The binder covers a patch of β-strands and a neighbouring loop on a protease inhibitor I42 family protein from an unclassified Roseateles bacterium. This surface mixes hydrophobic and charged side chains with exposed backbone. The binder is a nanobody of 125 residues.

The target sequence, possibly one domain of the protein: MRLKFEAGKPFELKLGSAPSTGYLWEPLTPPAGLRVSELAMEQVAAPSPGDGGQQVFQVLADKPGHYVLAFQYKRRWEREPIETRVIELDLY

The starting nanobody: QVQLQESGGGLVQPGGSLRLSCAASGLTVSRASTGWFRQAPGKEREFVAMIVKNSDDTDYADSVKGRFTISRDNGKNTVYLQMDSLKPEDTAVYYCAADRIVSLDYRYPQYWKSWGQGTQVTVSS

Folding the sequences together gives this model.
């Protein structure tokens, strides 16, 4: 998936997680000029027991460009992720 | 308070076409992601199509690729689902959904913030 955002302004991305299982999304080292921080967990609409929520990440790039951002879904005490997601960002 | 109103559903013969509309208020469709889901009797609500916030990027369920097209009309603040080559298996209530924040889990209905009431599509001879 390729996403378009304005450089110099922060924007948000959400990834679904079930933290009661110990699994959370963690960003891999972002490319130079891209900053990623976690803001909060957002509840799902009309949640059922066990639905979890969405982790909300804030992203900022100072300069226009094409960036590749990756996240891994793992327990923090385990070495291997069970899922990796890669996003292409076209910042203008 | 976001409101989404679907329209354009109806009865159509197999091979026919319909265009669904999702008119939005309280939200600007160019600054949000919009998705279409459908629910047949006795089944779970399933992903049909989405158009991404700020771009022309789209995604489709495999079962509708090449037959359905999602598009956006910013002037009318409306998202469309053009459905061609309709089959009886496309019979369902169709729902639009919207979210101002991009979710990478857009194929799952629980991760969408705003929903319409649904419009019935029936494909039968």
């Amino acid at each position: 998936m390729r996403l378009k955002f304005e450089a110099g302004k922060p924007f948000e991305l959400k990834l679904g997680s079930a933290p009661s299982t110990g699994y959370l999304w963690e960003p891999l080292t972002p490319p130079a000029g891209l900053r990623v921080s976690e803001l909060a967990m957002e509840q799902v609409a009309a949640p059922s027991p066990g639905d979890g929520g969405q982790q909300v990440f804030q992203v900022l790039a100072d300069k226009p460009g094409h960036y590749v951002l990756a996240f891994q879904y793992k327990r923090r005490w385990e070495r291997e992720p069970i899922e990796t997601r890669v996003i292409e960002l076209d910042l203008y | 308070q976001v409101q989404l109103q679907e329209s354009g559903g109806g009865l159509v013969q197999p091979g026919g076409s319909l265009r669904l509309s999702c008119a939005a208020s309280g939200l600007t469709v160019s600054r949000a992601s919009t998705g279409w889901f459908r629910q047949a009797p006795g089944k779970e609500r399933e992903f049909v199509a989405m158009i991404v916030k700020n771009s022309d990027d789209t995604d489709y369920a495999d079962s509708v690729k090449g037959r359905f097209t999602i598009s956006r009309d910013n002037g009318k603040n409306t998202v469309y689902l053009q459905m061609d080559s309709l089959k009886p298996e496309d019979t369902a209530v169709y729902y639009c959904a919207a979210d101002r924040i991009v979710s990478l889990d857009y194929r799952y209905p629980q991760y969408w913030k705003s929903w319409g009431q649904g419009t019935q599509v029936t494909v039968s001879s």

Every structure and outcome described here is computed, and none is measured. Residues are numbered sequentially along each chain, without an antibody numbering scheme.

At the outset, the binder's CDR2 loop lies against the target's first residues, Met1 to Phe5. Its CDR3 loop runs along the target's Glu12 to Gly16 and reaches Glu42, Val44, Gln54, Arg85 and Ile87. Each round mutates the template, meaning the best nanobody so far, and is judged against it.

Round one changes aspartate 105, in CDR3, to tryptophan, and the model output is greatly impaired binding. The aspartate forms a salt bridge with the target's Arg85 and a hydrogen bond to its Gly16 backbone. The variant has no reliable pose, plausibly because a bulky, uncharged ring can replace neither interaction.

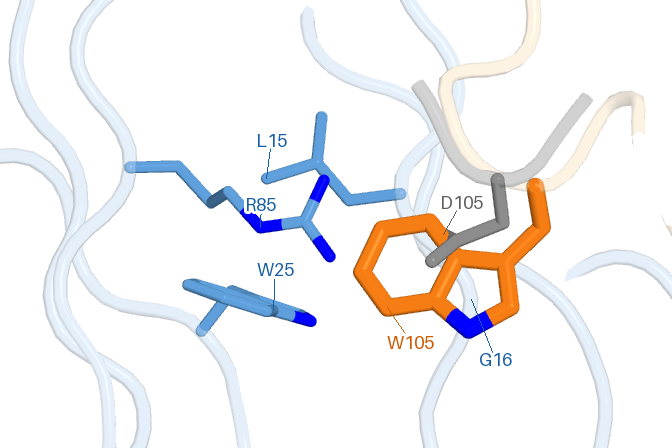
Aspartate 105 to tryptophan near the target's Gly16 and Arg85, with the old side chain gray, the new one orange and target residues blue. Only one of the repeated predictions is pictured each time, with dashes for its possible hydrogen bonds; the text counts only contacts that most of the models share.

Should valine 102 to isoleucine be adopted in CDR3, the target is predicted to be held about equally tightly. Both residues touch the target's Leu3 and hydrogen-bond to its Lys14 backbone to backbone, though isoleucine loses the contact with Leu13. The extra carbon brings no evident benefit, and valine stays.

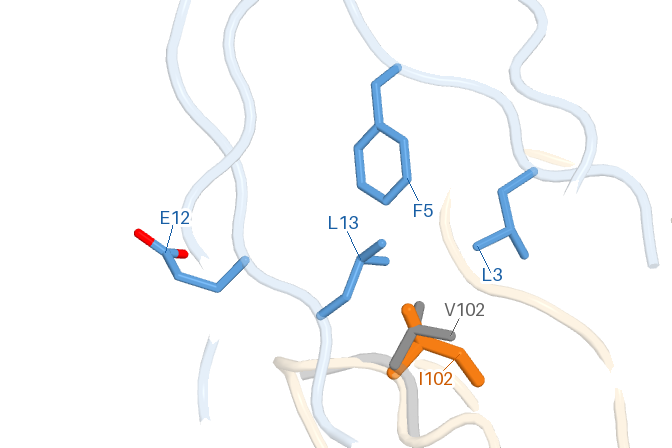
Valine 102 to isoleucine, with the target's Leu3, Phe5 and Leu13.

Round three pairs aspartate 57 to glutamine in CDR2 with isoleucine 101 to proline in CDR3, and weaker binding is computed. Glutamine keeps the hydrogen bond to the target's Arg2 backbone. Isoleucine spans the target's Glu12, Leu13 and Lys14, whereas proline reaches only Lys14. Thinner packing along this strand may be the cost, although the two mutations are not separated.

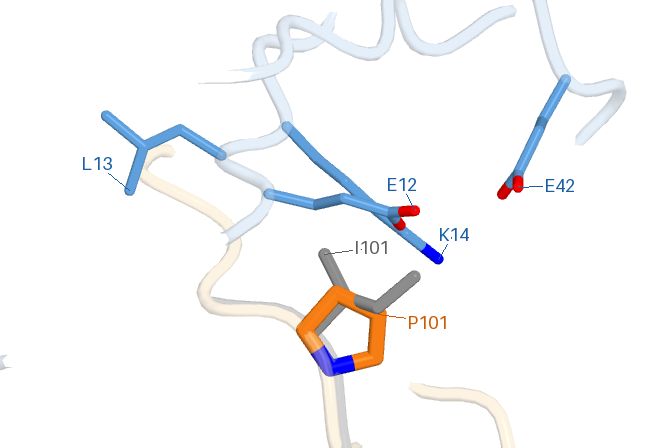
Isoleucine 101 to proline, with the target's Glu12, Leu13 and Lys14.

For the modelled complex, lysine 113 to histidine in CDR3 is a roughly affinity-neutral change. A salt bridge with the target's Glu42 gives way to contacts with its Ala46 and Ser48. The bridge therefore seems dispensable, or its loss is compensated. The template keeps lysine.

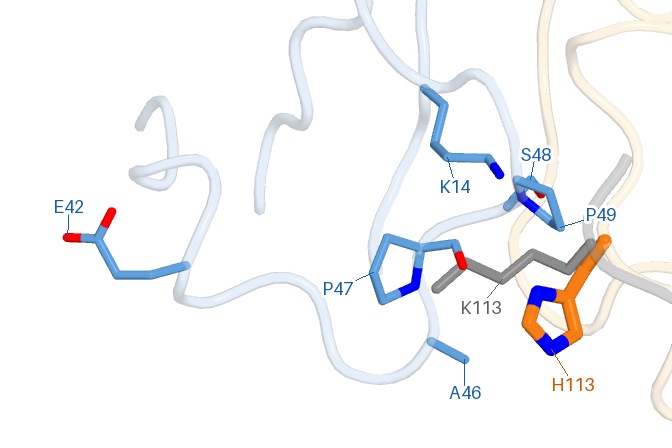
Lysine 113 to histidine, with the target's Glu42, Ala46 and Ser48.

The thing to know about isoleucine 101 to phenylalanine with serine 103 to glutamate is that the pair greatly weakens the predicted interaction. Phenylalanine exchanges the target's Leu13 for Val56, and glutamate gains a salt bridge with its Lys14 but gives up serine's hydrogen bond to Gln54. The binder's Asn54 and Ser55 also lose their hold on the target's Lys4. The two larger CDR3 side chains may unsettle the fit by more than a salt bridge can repay.

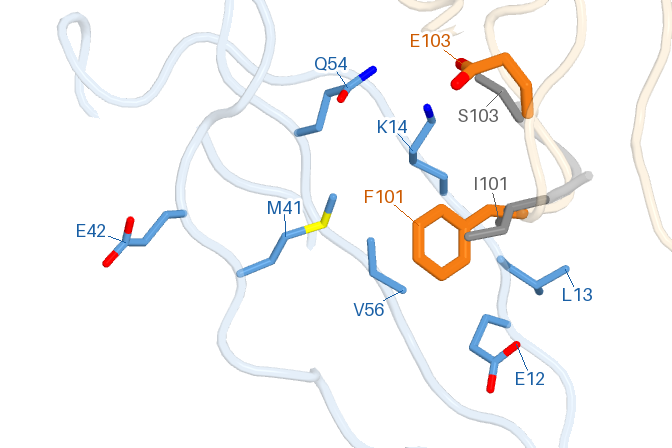
Isoleucine 101 to phenylalanine and serine 103 to glutamate, with the target's Lys14, Gln54 and Val56.

If valine 102 to glutamine and tyrosine 111 to serine are made together in CDR3, predicted binding is better. Glutamine preserves valine's contacts with the target's Leu3, Leu13 and Lys14. Serine gives up tyrosine's packing against the target's Gly16, Val44 and Gln54, but its backbone hydrogen-bonds to Lys14. The binder's Leu104 now also reaches the target's Met1 and Phe71, and its Val52 meets Leu3. The loop may be seating more closely, though neither mutation can be credited alone. Both enter the template.

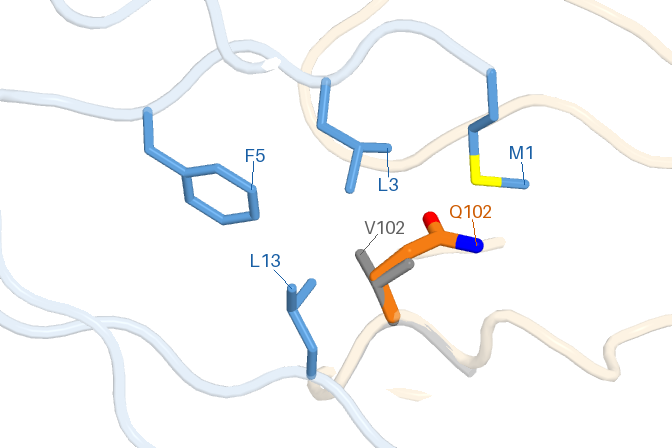
Valine 102 to glutamine, with the target's Met1, Leu3 and Leu13.

Round seven combines leucine 104 to tryptophan with serine 111 to glutamine, and the model reports impaired binding. Glutamine adds a hydrogen bond to the target's Gln54. Tryptophan picks up the target's Val86 but loses leucine's contacts with Leu15 and Phe71 and its backbone hydrogen bond to Arg85. A likely reading is that the broad ring fits this hydrophobic site poorly, though the glutamine could contribute.

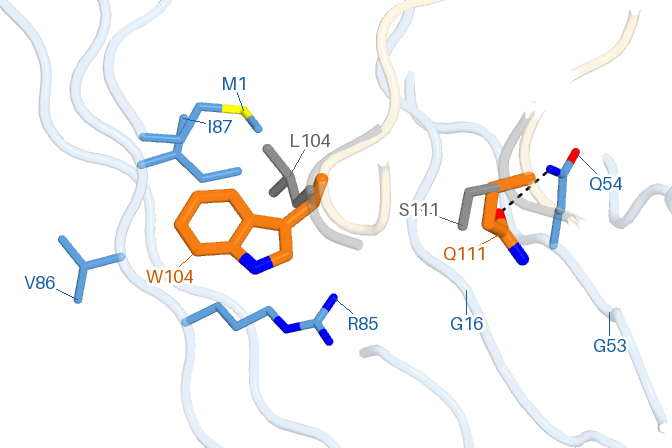
Leucine 104 to tryptophan and serine 111 to glutamine, with the target's Gln54, Arg85 and Ile87.

Should asparagine 54 to tryptophan be adopted in CDR2, the target is expected to be held more weakly. In this template the asparagine only grazes the target's Lys4 and Phe5. Tryptophan rests on the target's Phe5 and Phe11, but the binder's Lys53 loses Phe5, so the new packing seems to come at a neighbour's expense.

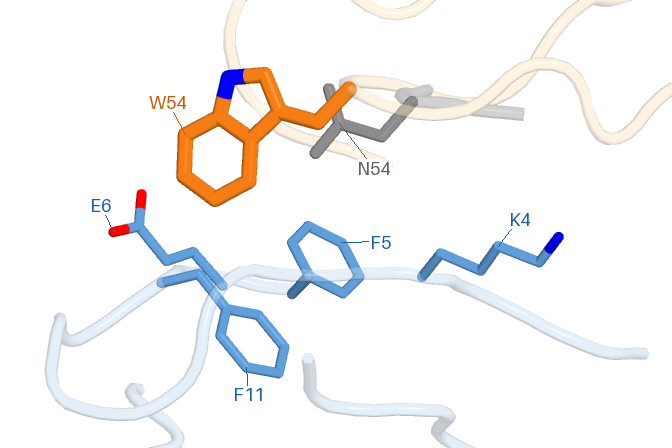
Asparagine 54 to tryptophan, with the target's Lys4, Phe5 and Phe11.

Round nine applies aspartate 105 to tryptophan to the current template, and far weaker binding is computed. Here the aspartate touches the target's Leu15 as well as bonding to Gly16 and Arg85. Again no dependable pose emerges, which suggests that the preference survives changes elsewhere in CDR3.

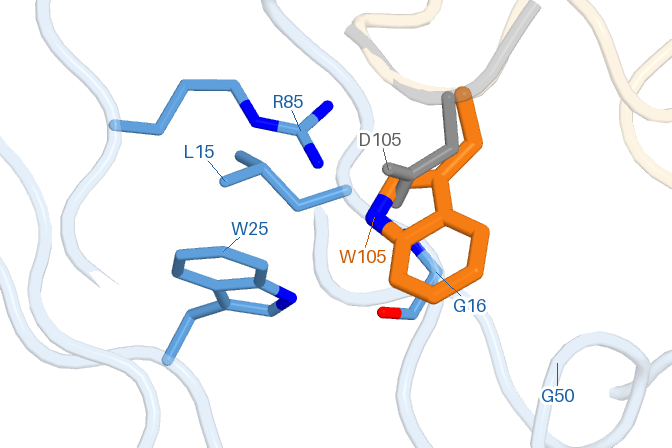
Aspartate 105 to tryptophan, with the target's Leu15, Gly16 and Arg85.

In complex with the target, isoleucine 101 to proline with aspartate 105 to glutamate is predicted to be strongly affinity-reducing. The model cannot place this variant with confidence. Glutamate keeps the charge but may be too long to engage the target's Gly16 and Arg85 together. Proline already featured in a weaker variant, however, so the cause remains open.

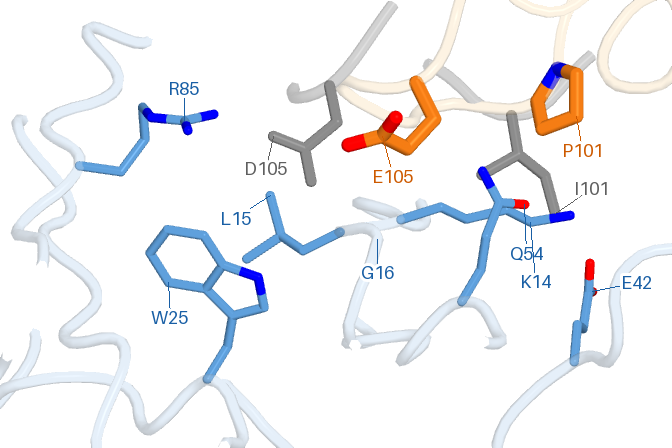
Isoleucine 101 to proline and aspartate 105 to glutamate, with the target's Lys14, Gly16 and Arg85.

What stands out about leucine 104 to proline with tyrosine 106 to arginine is how sharply the pair weakens the modelled interaction. No trustworthy pose is found. Proline lacks the backbone NH with which a residue donates a hydrogen bond, a probable handicap where leucine's backbone bonds to the target's Lys14 and Arg85. Arginine, meanwhile, puts a charge where tyrosine rests on the target's Met1. Either could be responsible.

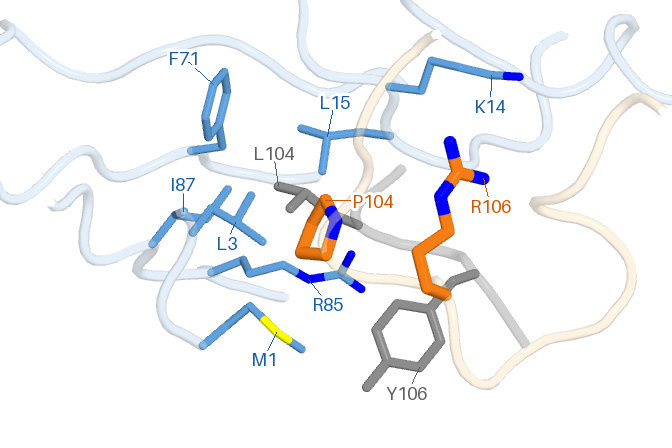
Leucine 104 to proline and tyrosine 106 to arginine, with the target's Met1, Lys14 and Arg85.

If asparagine 54 to tyrosine is made, binding is expected to be poorer. Where asparagine makes only a glancing contact, tyrosine leans on the target's Phe5, and the binder's Lys53 again loses that residue. With tryptophan behaving similarly, large aromatics here appear to disturb the existing fit.

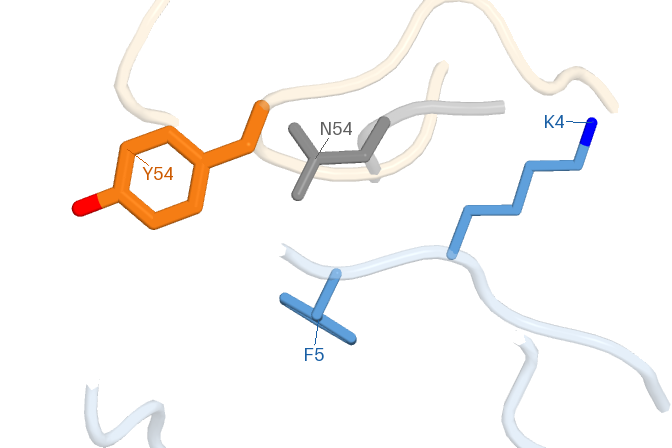
Asparagine 54 to tyrosine, with the target's Lys4 and Phe5.

Round thirteen shortens leucine 104 to valine, and the model output is severely impaired binding. Valine still touches the target's Met1, Leu15, Arg85 and Ile87, but no longer reaches Phe71, and the backbone hydrogen bond to Arg85 disappears. Tryptophan loses these same interactions, so the site seems to need leucine's shape as well as its hydrophobicity.

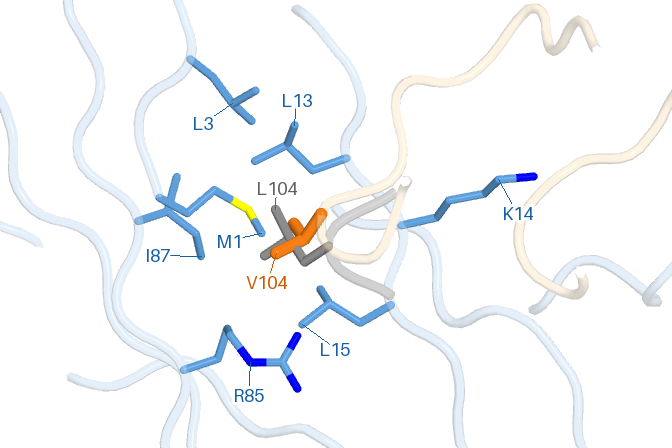
Leucine 104 to valine, with the target's Leu15, Arg85 and Ile87.

Should leucine 104 to tyrosine and aspartate 105 to leucine be adopted together, the predicted hold on the target is far weaker. The variant finds no credible pose. It places a larger ring at the site lined by the target's Leu15, Phe71 and Ile87 and removes the charge facing Arg85, and either might suffice.

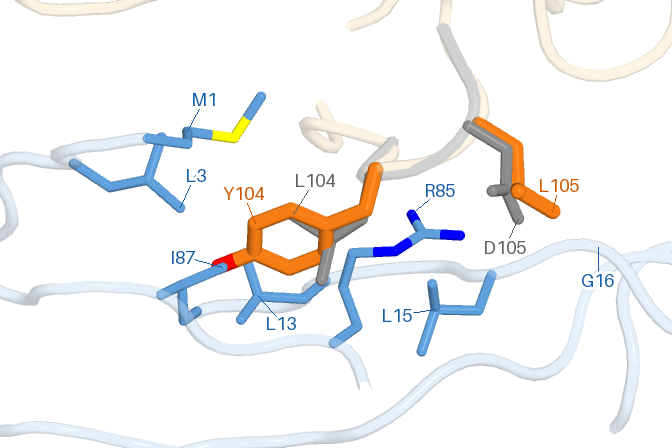
Leucine 104 to tyrosine and aspartate 105 to leucine, laid onto the earlier design's pose, with the target's Leu15, Arg85 and Ile87.

Round fifteen changes serine 103 to tyrosine, and much weaker binding is computed. Serine sits against the target's Lys14, between binder residues that pair with that residue's backbone. With tyrosine the pose is too uncertain to read, perhaps because so large a ring keeps the two backbones apart.

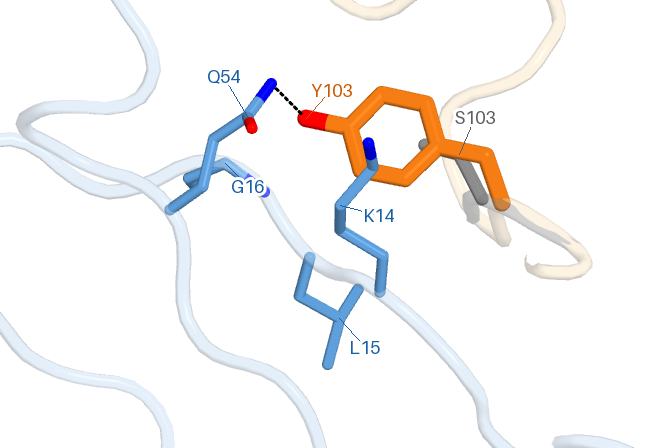
Serine 103 to tyrosine, with the target's Lys14 and Gln54.

For the modelled complex, lysine 53 to proline in CDR2 is an affinity-enhancing change. Both residues lie against the target's Phe5, so the contacts do not explain the gain. Proline may stiffen the loop in a suitable shape, but that is conjecture. The mutation joins the template.

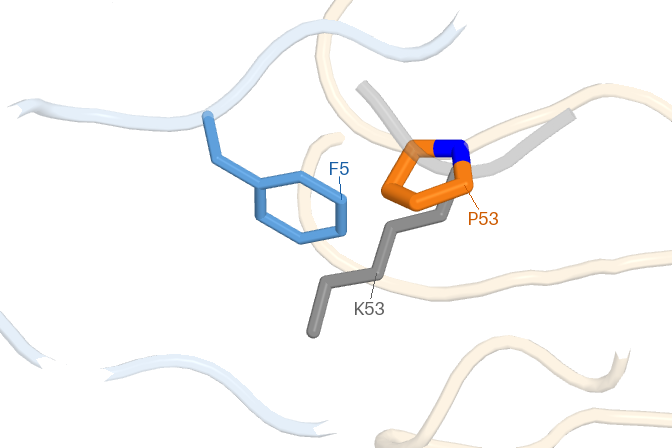
Lysine 53 to proline, with the target's Phe5.

The point about aspartate 99 to asparagine, in CDR3, is that it greatly weakens the predicted interaction. Aspartate forms a salt bridge with the target's Lys14, despite lying near the like-charged Glu42. Asparagine hardly meets Lys14, and the binder's Ser111 and Asn54 lose their hydrogen bonds to the target. As the two side chains are almost the same size, the charge is probably what matters.

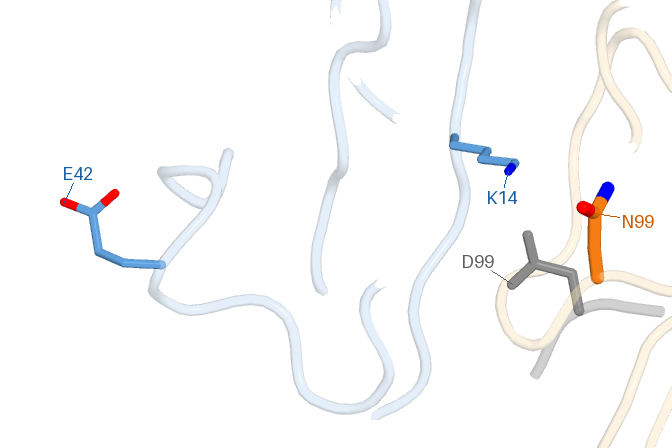
Aspartate 99 to asparagine, with the target's Lys14 and Glu42.

If serine 103 to glycine and tyrosine 106 to phenylalanine are made, predicted binding is far poorer. In this template serine hydrogen-bonds to the target's Gln54 and Lys14 backbone, while tyrosine touches its Met1. No reliable pose results. Glycine removes serine's hydroxyl and may loosen the loop, but an effect of the phenylalanine cannot be excluded.

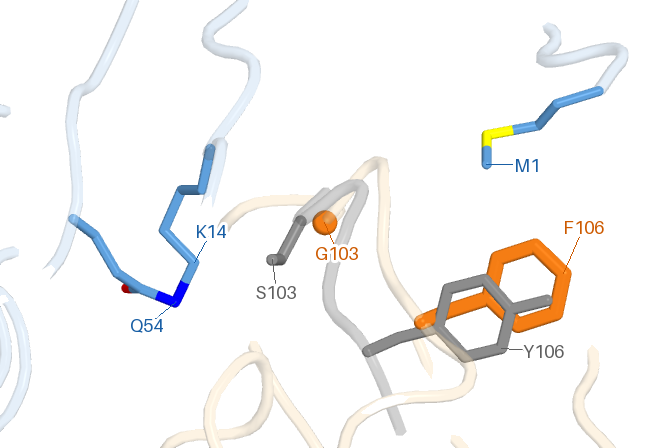
Serine 103 to glycine and tyrosine 106 to phenylalanine, with the target's Met1, Lys14 and Gln54.

The best design overall carries lysine 53 to proline, valine 102 to glutamine and tyrosine 111 to serine. It is predicted to bind better than the starting nanobody, and its interface is modelled with confidence.

Its sequence: QVQLQESGGGLVQPGGSLRLSCAASGLTVSRASTGWFRQAPGKEREFVAMIVPNSDDTDYADSVKGRFTISRDNGKNTVYLQMDSLKPEDTAVYYCAADRIQSLDYRYPQSWKSWGQGTQVTVSS

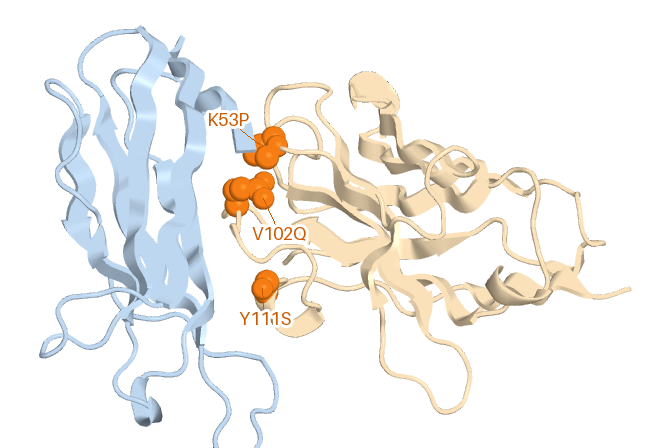
The whole final complex, with the target pale blue, the binder pale orange and the side chains that differ from the start as orange spheres.

Against this target, the predictions favor a CDR3 that pairs with the Lys14 backbone through binder positions 102 and 104. They favor leucine at 104, against the target's Leu15, Phe71 and Ile87, and aspartates at 99 and 105, facing its Lys14 and Arg85. Small, polar serine suits 103 and isoleucine suits 101, though the evidence at 101 comes only from paired mutations. Glutamine at 102 and serine at 111 are favored together, as is proline at 53 beside the target's Phe5, while 113 accepts lysine or histidine. The predictions argue against large aromatics at 54, 103 and 105, against losing the charge at 99, and against shortening or enlarging the side chain at 104.